# Reading an antibody interface with a DUF7674 protein

The target is a DUF7674 domain-containing protein from the Chryseobacterium group: MQKINQKKTVEYLKAFYPDIKNEITNLSDRNNFAGIMQTTVDHMKDLLEQTKIQSMIRNLKRMDWIYKRGNSYVRYLIENIFIRSFESLKRKTNPQQWRFLFQEIPADFKNIYMEQTRRDHQLINRS

The starting binder is an antibody Fv, with heavy and light variable domains: VH: QVQLVQSGAEVKKPGASVKVSCKASGYTFTFYEIHWVRQAPGQGLEWMGYIDPDDGDTKYNEKFRGKATMTSDTSASTAYMELSSLRSDDTAVYYCARETFIGEGLGYWGQGTTVTVSS VL: DIVMTQSPSTLSASVGDRVTITCKASQDILEFLAWYQQKPGKAPKLLISDADKLQSGVPSRFSGSGSGTEFTLTISSLQPDDFATYFCQQTFSEKYTFGQGTKLEIK

Co-folded model of the target and the binder:
Amino acid sequence: MQKINQKKTVEYLKAFYPDIKNEITNLSDRNNFAGIMQTTVDHMKDLLEQTKIQSMIRNLKRMDWIYKRGNSYVRYLIENIFIRSFESLKRKTNPQQWRFLFQEIPADFKNIYMEQTRRDHQLINRS
Amino acid sequence: QVQLVQSGAEVKKPGASVKVSCKASGYTFTFYEIHWVRQAPGQGLEWMGYIDPDDGDTKYNEKFRGKATMTSDTSASTAYMELSSLRSDDTAVYYCARETFIGEGLGYWGQGTTVTVSS
Amino acid sequence: DIVMTQSPSTLSASVGDRVTITCKASQDILEFLAWYQQKPGKAPKLLISDADKLQSGVPSRFSGSGSGTEFTLTISSLQPDDFATYFCQQTFSEKYTFGQGTKLEIK
């Protein structure tokens, strides 16, 4: 399979995130791909507020499927918007919820999240 | 270790009901859905639905809506599946199951509960 | 509902044979497919998840492939322990569906 571009990503996101399909379509009509990725983040936060942890994990694994097959721009959006939001998700969980969620997070995403956290720590210590 | 232990075999008459239990151990019960799968004699596997023990949310295969009722008792780490208005074609083995990892298939299975409906 | 169709329904083979079982989905399910083995009187055993991810403890002679609507389970060198019924299952939808099964018999 050739690498997934932005337009293909939108079609997969509509299939994976049916509850926000209309919002994704509206943003796609305006070529707002960063806005689409932010919408998936907002949906993850909504699922957490509803305590739908299993739905969150399923959606994480679907996003990982896209990530593994995405072109450089798609991967950039996932890394810098979707995965970047994990620290915010962590702060909204108790330690037991986070341990469960983190256990189920795809390995690629774990590695990226931990590296972002490590770099953030280094930047703080320089200042 | 993850274990699912089901209640024993049941023999029922048409029109009765039956409640099968599935006791979970070796993990945090509220973190994983419990799925129910039916297998009639000599037949394949039929997914019946699941229950999310955290909030009691359920999803049913439409074939079993109104026939099956899935519940759980979090204090007992036990899921239940009740079949109502039993008919002879409800004779089957009923399994509870849990995914190994969310979305990656059913890796943990109960031993099965045989329900026999005969006049 | 997503219909999963397996072929063949019954497969006769000898120890040492390479066998292939096919599963077809009624719609694109990407790679969200699992394979199970079931022996008489026992619960199913998960062999493969996500079309090609071999489960822990499953012999390496088992492999899976495919994406979209067509998937295969392959046993590279059939062993006596492999005579069983095999099921595919889509995990794309939260409403799971199984294929009808493939019985693998001794020739």

The site is mostly helical. The target offers an aromatic patch at Tyr12, Phe16 and Trp65, a basic stretch at Arg58, Lys61 and Arg62, and another ring at Phe100, near Glu104. Its Thr51 and Lys52 lie in a loop just before Gln54.

Antibody residues are marked heavy or light and numbered sequentially along each chain. All structures and outcomes here are computed, and none has been checked by experiment. Each mutant is compared with the working design, the best one so far.

## 1. Heavy Tyr32 to methionine

Heavy Tyr32, in CDR-H1, rests against target Phe100 and hydrogen-bonds to target Glu104. What happens with methionine in its place?

The mutant is a far poorer predicted binder and is set aside. It cannot be placed reliably on the target. Methionine has neither ring nor hydroxyl, so it probably gives up both the flat packing surface and the hydrogen bond.

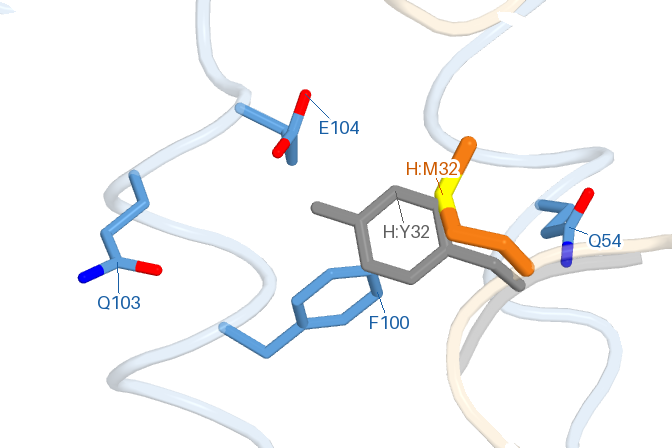
Methionine (orange) in place of heavy Tyr32 (gray), with target Gln54, Phe100, Gln103 and Glu104 in blue. Throughout, dashed lines are the polar contacts of just the one model drawn; the text goes by what most predictions agree on, which may be fewer bonds.

## 2. Heavy Phe31 to tyrosine

Next door, heavy Phe31 lies against target Gln96 and Phe100, while its backbone bonds to target Gln54. How does tyrosine fare in its place?

It makes a poorer predicted binder, so phenylalanine stays. The modelled complex is too uncertain to show contacts, though the added hydroxyl may be awkward to bury here.

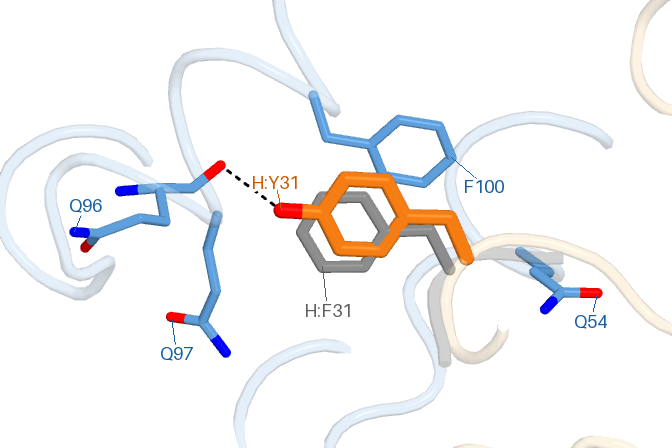
Tyrosine in place of heavy Phe31, with target Gln54, Gln96, Gln97 and Phe100.

## 3. Heavy Phe101 to serine

In CDR-H3, heavy Phe101 only grazes target Lys61 and Glu104. What should we expect from serine in its place?

This is a better predicted binder, and it becomes the working design. Serine hydrogen-bonds to both of those residues. A small hydroxyl group likely suits their charged ends better than a bulky hydrophobic ring does.

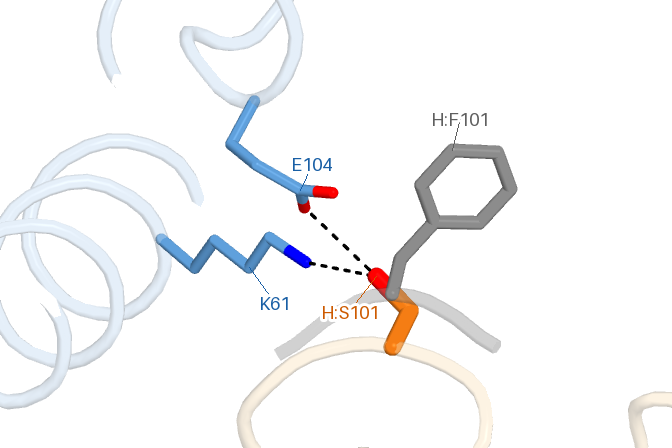
Serine in place of heavy Phe101, with target Lys61 and Glu104.

## 4. Light Phe32 to valine

Light Phe32, in CDR-L1, nestles against target Phe16, Arg62 and Trp65. What does valine do in its place?

The result is a much poorer predicted binder, and it is dropped. Valine keeps no consistent contact with the target, and a hydrogen bond from heavy Asp52 to target Gln54 also disappears. The cost may come from losing these contacts with nothing gained in return.

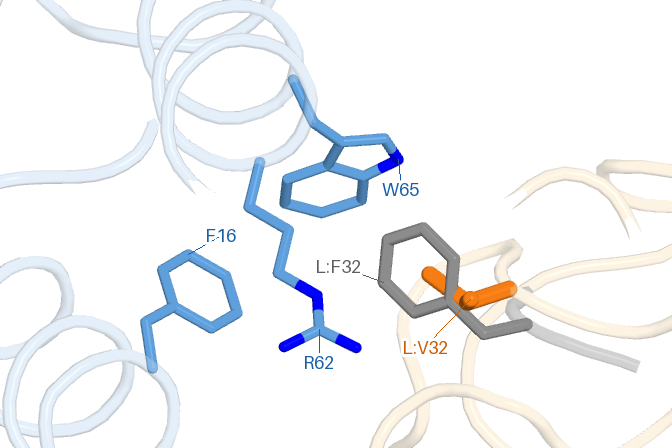
Valine in place of light Phe32, with target Phe16, Arg62 and Trp65.

## 5. Heavy Ile102 to leucine

Heavy Ile102, in CDR-H3, fits against target Gln54, Ile57 and Arg58, and its backbone bonds to target Lys61. What follows from leucine, its isomer, in its place?

Isoleucine stays, because the mutant is a far poorer predicted binder. Leucine keeps the other contacts but misses target Arg58, and heavy Thr30 loses its backbone bond to target Gln54. The position of the branch seems to matter even when size is unchanged.

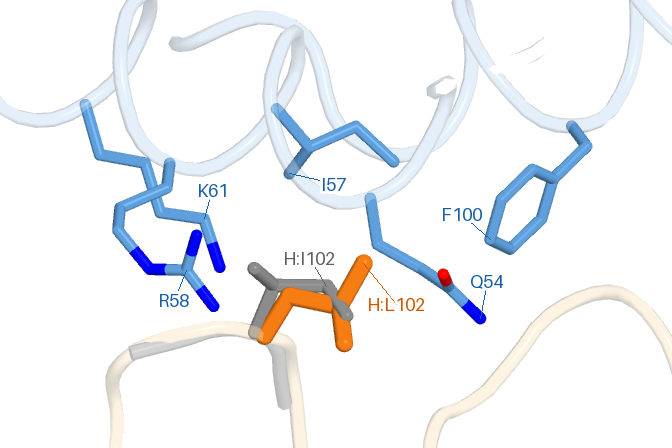
Leucine in place of heavy Ile102, with target Gln54, Ile57, Arg58 and Lys61.

## 6. Heavy Glu99 to glutamine

Heavy Glu99, also in CDR-H3, has no persistent target contact at this stage. Does glutamine in its place make a difference?

It does: this is a poorer predicted binder, and it is not kept. Glutamine finds no partner either, while heavy Glu104 loses its salt bridge to target Lys61. Negative charge may help hold this loop against the target's basic stretch.

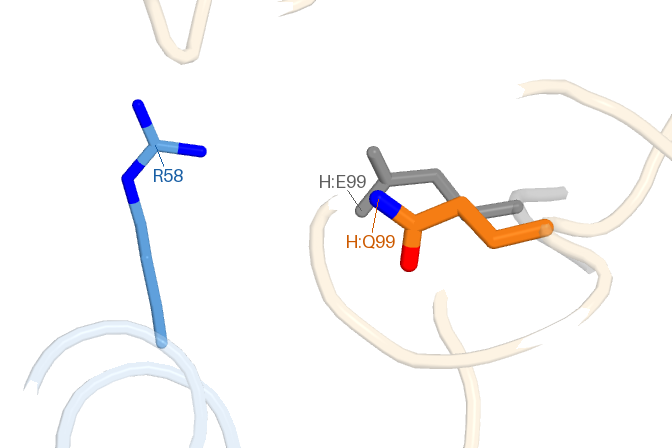
Glutamine in place of heavy Glu99, with target Arg58.

## 7. Light Leu30 to aspartate

In CDR-L1, light Leu30 touches target Tyr12, Phe16 and Trp65. How does the design respond to aspartate in its place?

It becomes a far poorer predicted binder, so leucine remains. Aspartate still meets target Tyr12 and Trp65 but loses Phe16. A carboxylate is costly to pull out of water, and these rings probably offer little compensation.

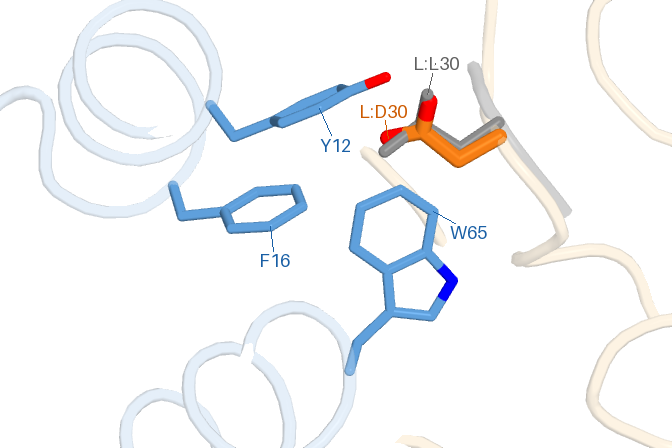
Aspartate in place of light Leu30, with target Tyr12, Phe16 and Trp65.

## 8. Light Phe32 to glutamate

Light Phe32 contacts the target's positive Arg62 as well as its Phe16 and Trp65. What about glutamate in its place?

A much poorer predicted binder results, and the working design stands. No dependable arrangement of the complex emerges. Any attraction to arginine is perhaps outweighed by the cost of putting a charge against the aromatic patch.

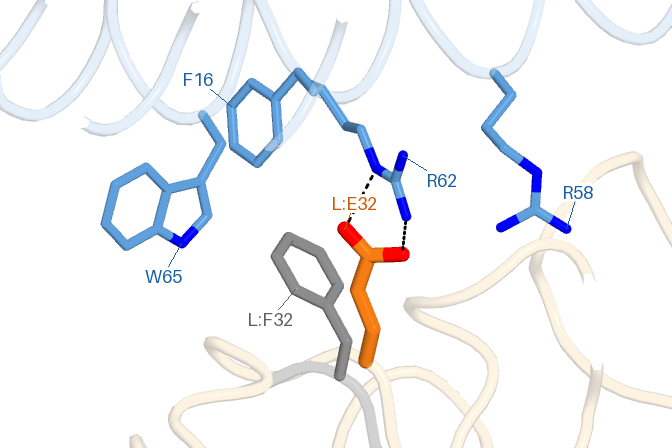
Glutamate in place of light Phe32, with target Phe16, Arg58, Arg62 and Trp65.

## 9. Heavy Asp55 to asparagine

Heavy Asp55, in CDR-H2, forms a salt bridge with target Lys52. Where does asparagine in its place leave us?

We have a better predicted binder, and the replacement is carried forward with heavy Ser101. The salt bridge gives way to hydrogen bonds with the backbone of target Gln50 and Thr51, and heavy Asp54 settles against that threonine. The likely advantage is that an amide can donate hydrogen bonds to backbone carbonyls, which a carboxylate cannot.

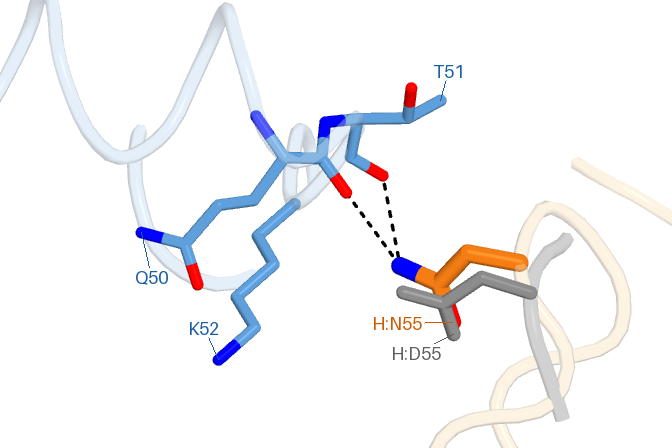
Asparagine in place of heavy Asp55, with target Gln50, Thr51 and Lys52.

## 10. Heavy Ile102 to arginine

Heavy Ile102 still sits against target Gln54, Ile57 and Arg58, with its backbone bonded to target Lys61. What would arginine do in its place?

This mutant is a far poorer predicted binder and goes no further. Its position on the target is uncertain. A long, positive side chain plausibly fits badly and is repelled by target Arg58 and Lys61.

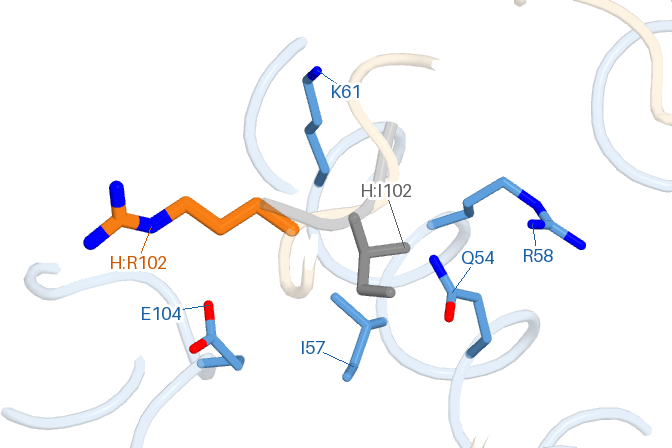
Arginine in place of heavy Ile102, with target Gln54, Ile57, Arg58, Lys61 and Glu104.

## 11. Heavy Asp52 to asparagine

In CDR-H2, heavy Asp52 makes only glancing contact with target Thr51, Lys52 and Gln54. What comes of asparagine in its place?

The replacement gives a better predicted binder and joins the working design. Asparagine hydrogen-bonds to target Gln54 and the backbone of target Thr51, again suggesting that this loop suits a donor.

Elsewhere, heavy Thr28 bonds to target Gln96, and the backbone of heavy Ile102 bonds to target Glu104. Heavy Phe31 gains contact with target Gln97 but loses its backbone bond to target Gln54.

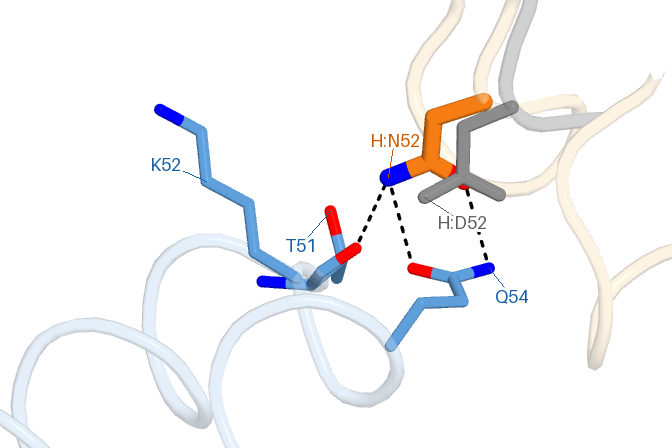
Asparagine in place of heavy Asp52, with target Thr51, Lys52 and Gln54.

## 12. Heavy Asn52 to histidine

Heavy Asn52 now links target Gln54 and the backbone of target Thr51. How does histidine in its place compare?

Histidine yields a poorer predicted binder, so asparagine is retained. The ring leans on target Gln54 and bonds to it, and heavy Phe31 regains its backbone bond there, but the link to target Thr51 is gone. The amide's geometry probably suits that backbone better.

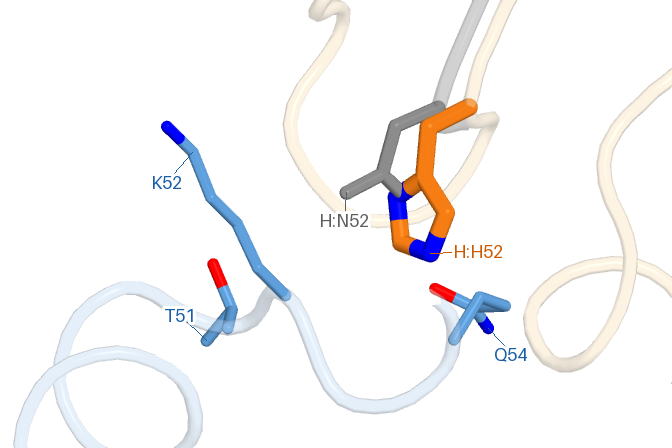
Histidine in place of heavy Asn52, with target Thr51, Lys52 and Gln54.

## 13. Heavy Thr30 to serine

Heavy Thr30, in CDR-H1, bonds through its backbone to target Gln54. What is the effect of serine in its place?

As a predicted binder the mutant is about the same, and threonine stays. The backbone bond survives, presumably because it does not need threonine's methyl group. Heavy Phe31 recovers its bond to target Gln54, while heavy Thr28 loses its bond to target Gln96.

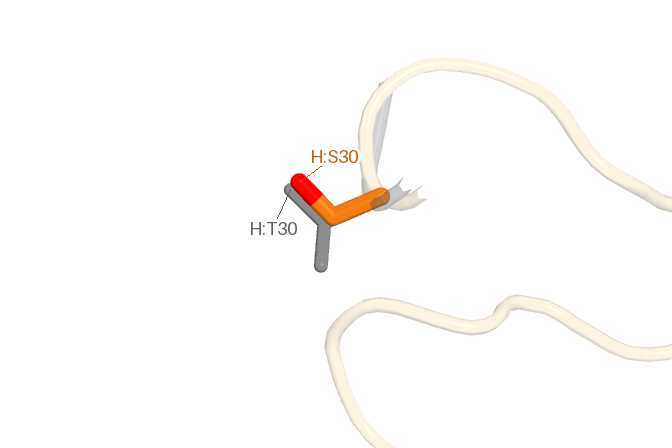
Serine in place of heavy Thr30, with no target residue near enough to be drawn.

## 14. Heavy Ile102 to serine

By now heavy Ile102 presses against target Gln54, Ile57, Arg58 and Glu104, with backbone bonds to target Lys61 and Glu104. How does serine do in its place?

It produces a much poorer predicted binder and is discarded. Serine only skims the target. Contacts appear elsewhere, including a salt bridge from light Asp50 to target Lys61, but heavy Thr30, Tyr32 and Glu33 lose polar links to target Gln54, Glu104 and Arg58, respectively. Together with leucine and arginine, this suggests that isoleucine's particular shape helps seat the heavy chain.

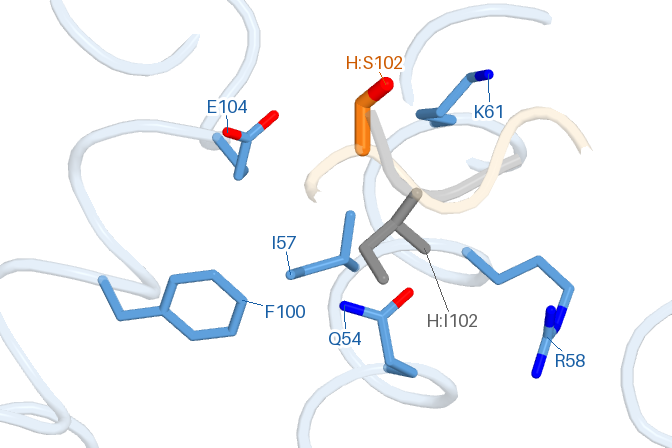
Serine in place of heavy Ile102, with target Gln54, Ile57, Arg58, Lys61 and Glu104.

## 15. Light Phe32 to glycine

Light Phe32 continues to rest on target Phe16, Arg62 and Trp65. What happens with glycine in its place?

The mutant is a roughly equal predicted binder, and the working design is unchanged. Glycine merely brushes target Trp65, but light Asp28 gains a salt bridge to target Lys8 and a hydrogen bond to target Tyr12. Heavy Ile102 shifts its packing from target Glu104 to Phe100, and heavy Thr28 and Phe31 lose contacts with target Gln96 and Gln97.

Glycine's flexibility may let CDR-L1 compensate in a way that valine and glutamate do not, though the contacts cannot settle this.

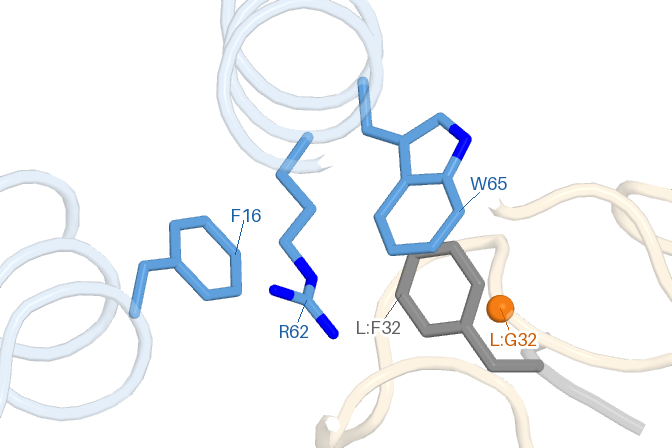
Glycine in place of light Phe32, with target Phe16, Arg62 and Trp65.

## 16. Heavy Glu33 to arginine

Heavy Glu33, in CDR-H1, touches target Gln54 and forms a salt bridge with target Arg58. What does arginine in its place bring?

It gives neither a clearly better nor a clearly poorer predicted binder, so glutamate remains. Arginine still touches target Gln54 and bonds to target Ser55, but sits near the like charge of target Arg58, which also loses a salt bridge with heavy Glu99. New backbone bonds from light Thr91 and Phe92 to target Arg58, and contact between heavy Ile102 and target Phe100, may offset the cost.

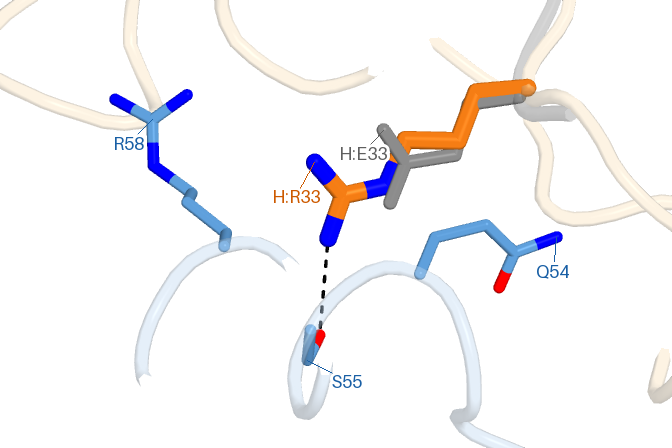
Arginine in place of heavy Glu33, with target Gln54, Ser55 and Arg58.

## What this target wants

The best design overall is mutant 11, with serine in place of heavy Phe101 and asparagine in place of both heavy Asp52 and Asp55. It is a far better predicted binder than the start, with a confidently modelled interface.

Its sequence is: VH: QVQLVQSGAEVKKPGASVKVSCKASGYTFTFYEIHWVRQAPGQGLEWMGYINPDNGDTKYNEKFRGKATMTSDTSASTAYMELSSLRSDDTAVYYCARETSIGEGLGYWGQGTTVTVSS VL: DIVMTQSPSTLSASVGDRVTITCKASQDILEFLAWYQQKPGKAPKLLISDADKLQSGVPSRFSGSGSGTEFTLTISSLQPDDFATYFCQQTFSEKYTFGQGTKLEIK

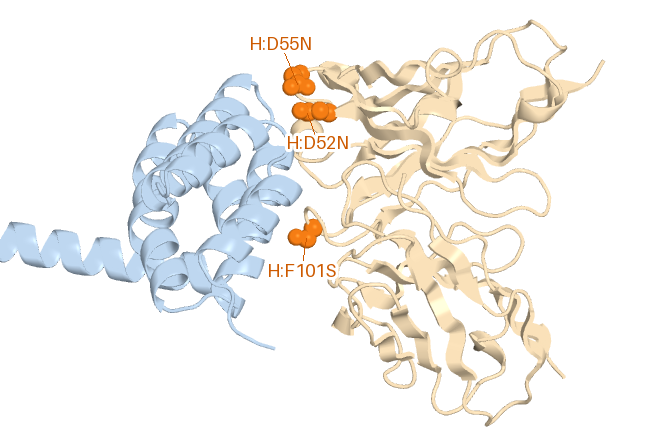
The whole final complex, with the target pale blue, the binder pale orange and side chains that differ from the start as orange spheres.

For packing, the predictions favor isoleucine at heavy 102, phenylalanine and tyrosine at heavy 31 and 32 beside target Phe100, and leucine at light 30 on the aromatic patch. Phenylalanine suits light 32, although glycine does about as well.

For polar contacts, they favor compact hydrogen-bond donors: asparagine at heavy 52 and 55, facing the backbone around target Thr51, and serine at heavy 101, between target Lys61 and Glu104. Charge depends on position, since heavy 99 prefers glutamate to glutamine while heavy 33 tolerates a reversal.

The predictions argue against acids on the aromatic patch, valine at light 32, methionine at heavy 32, an added hydroxyl at heavy 31 and histidine at heavy 52. At heavy 102 they disfavor every replacement tried, even one as close as leucine.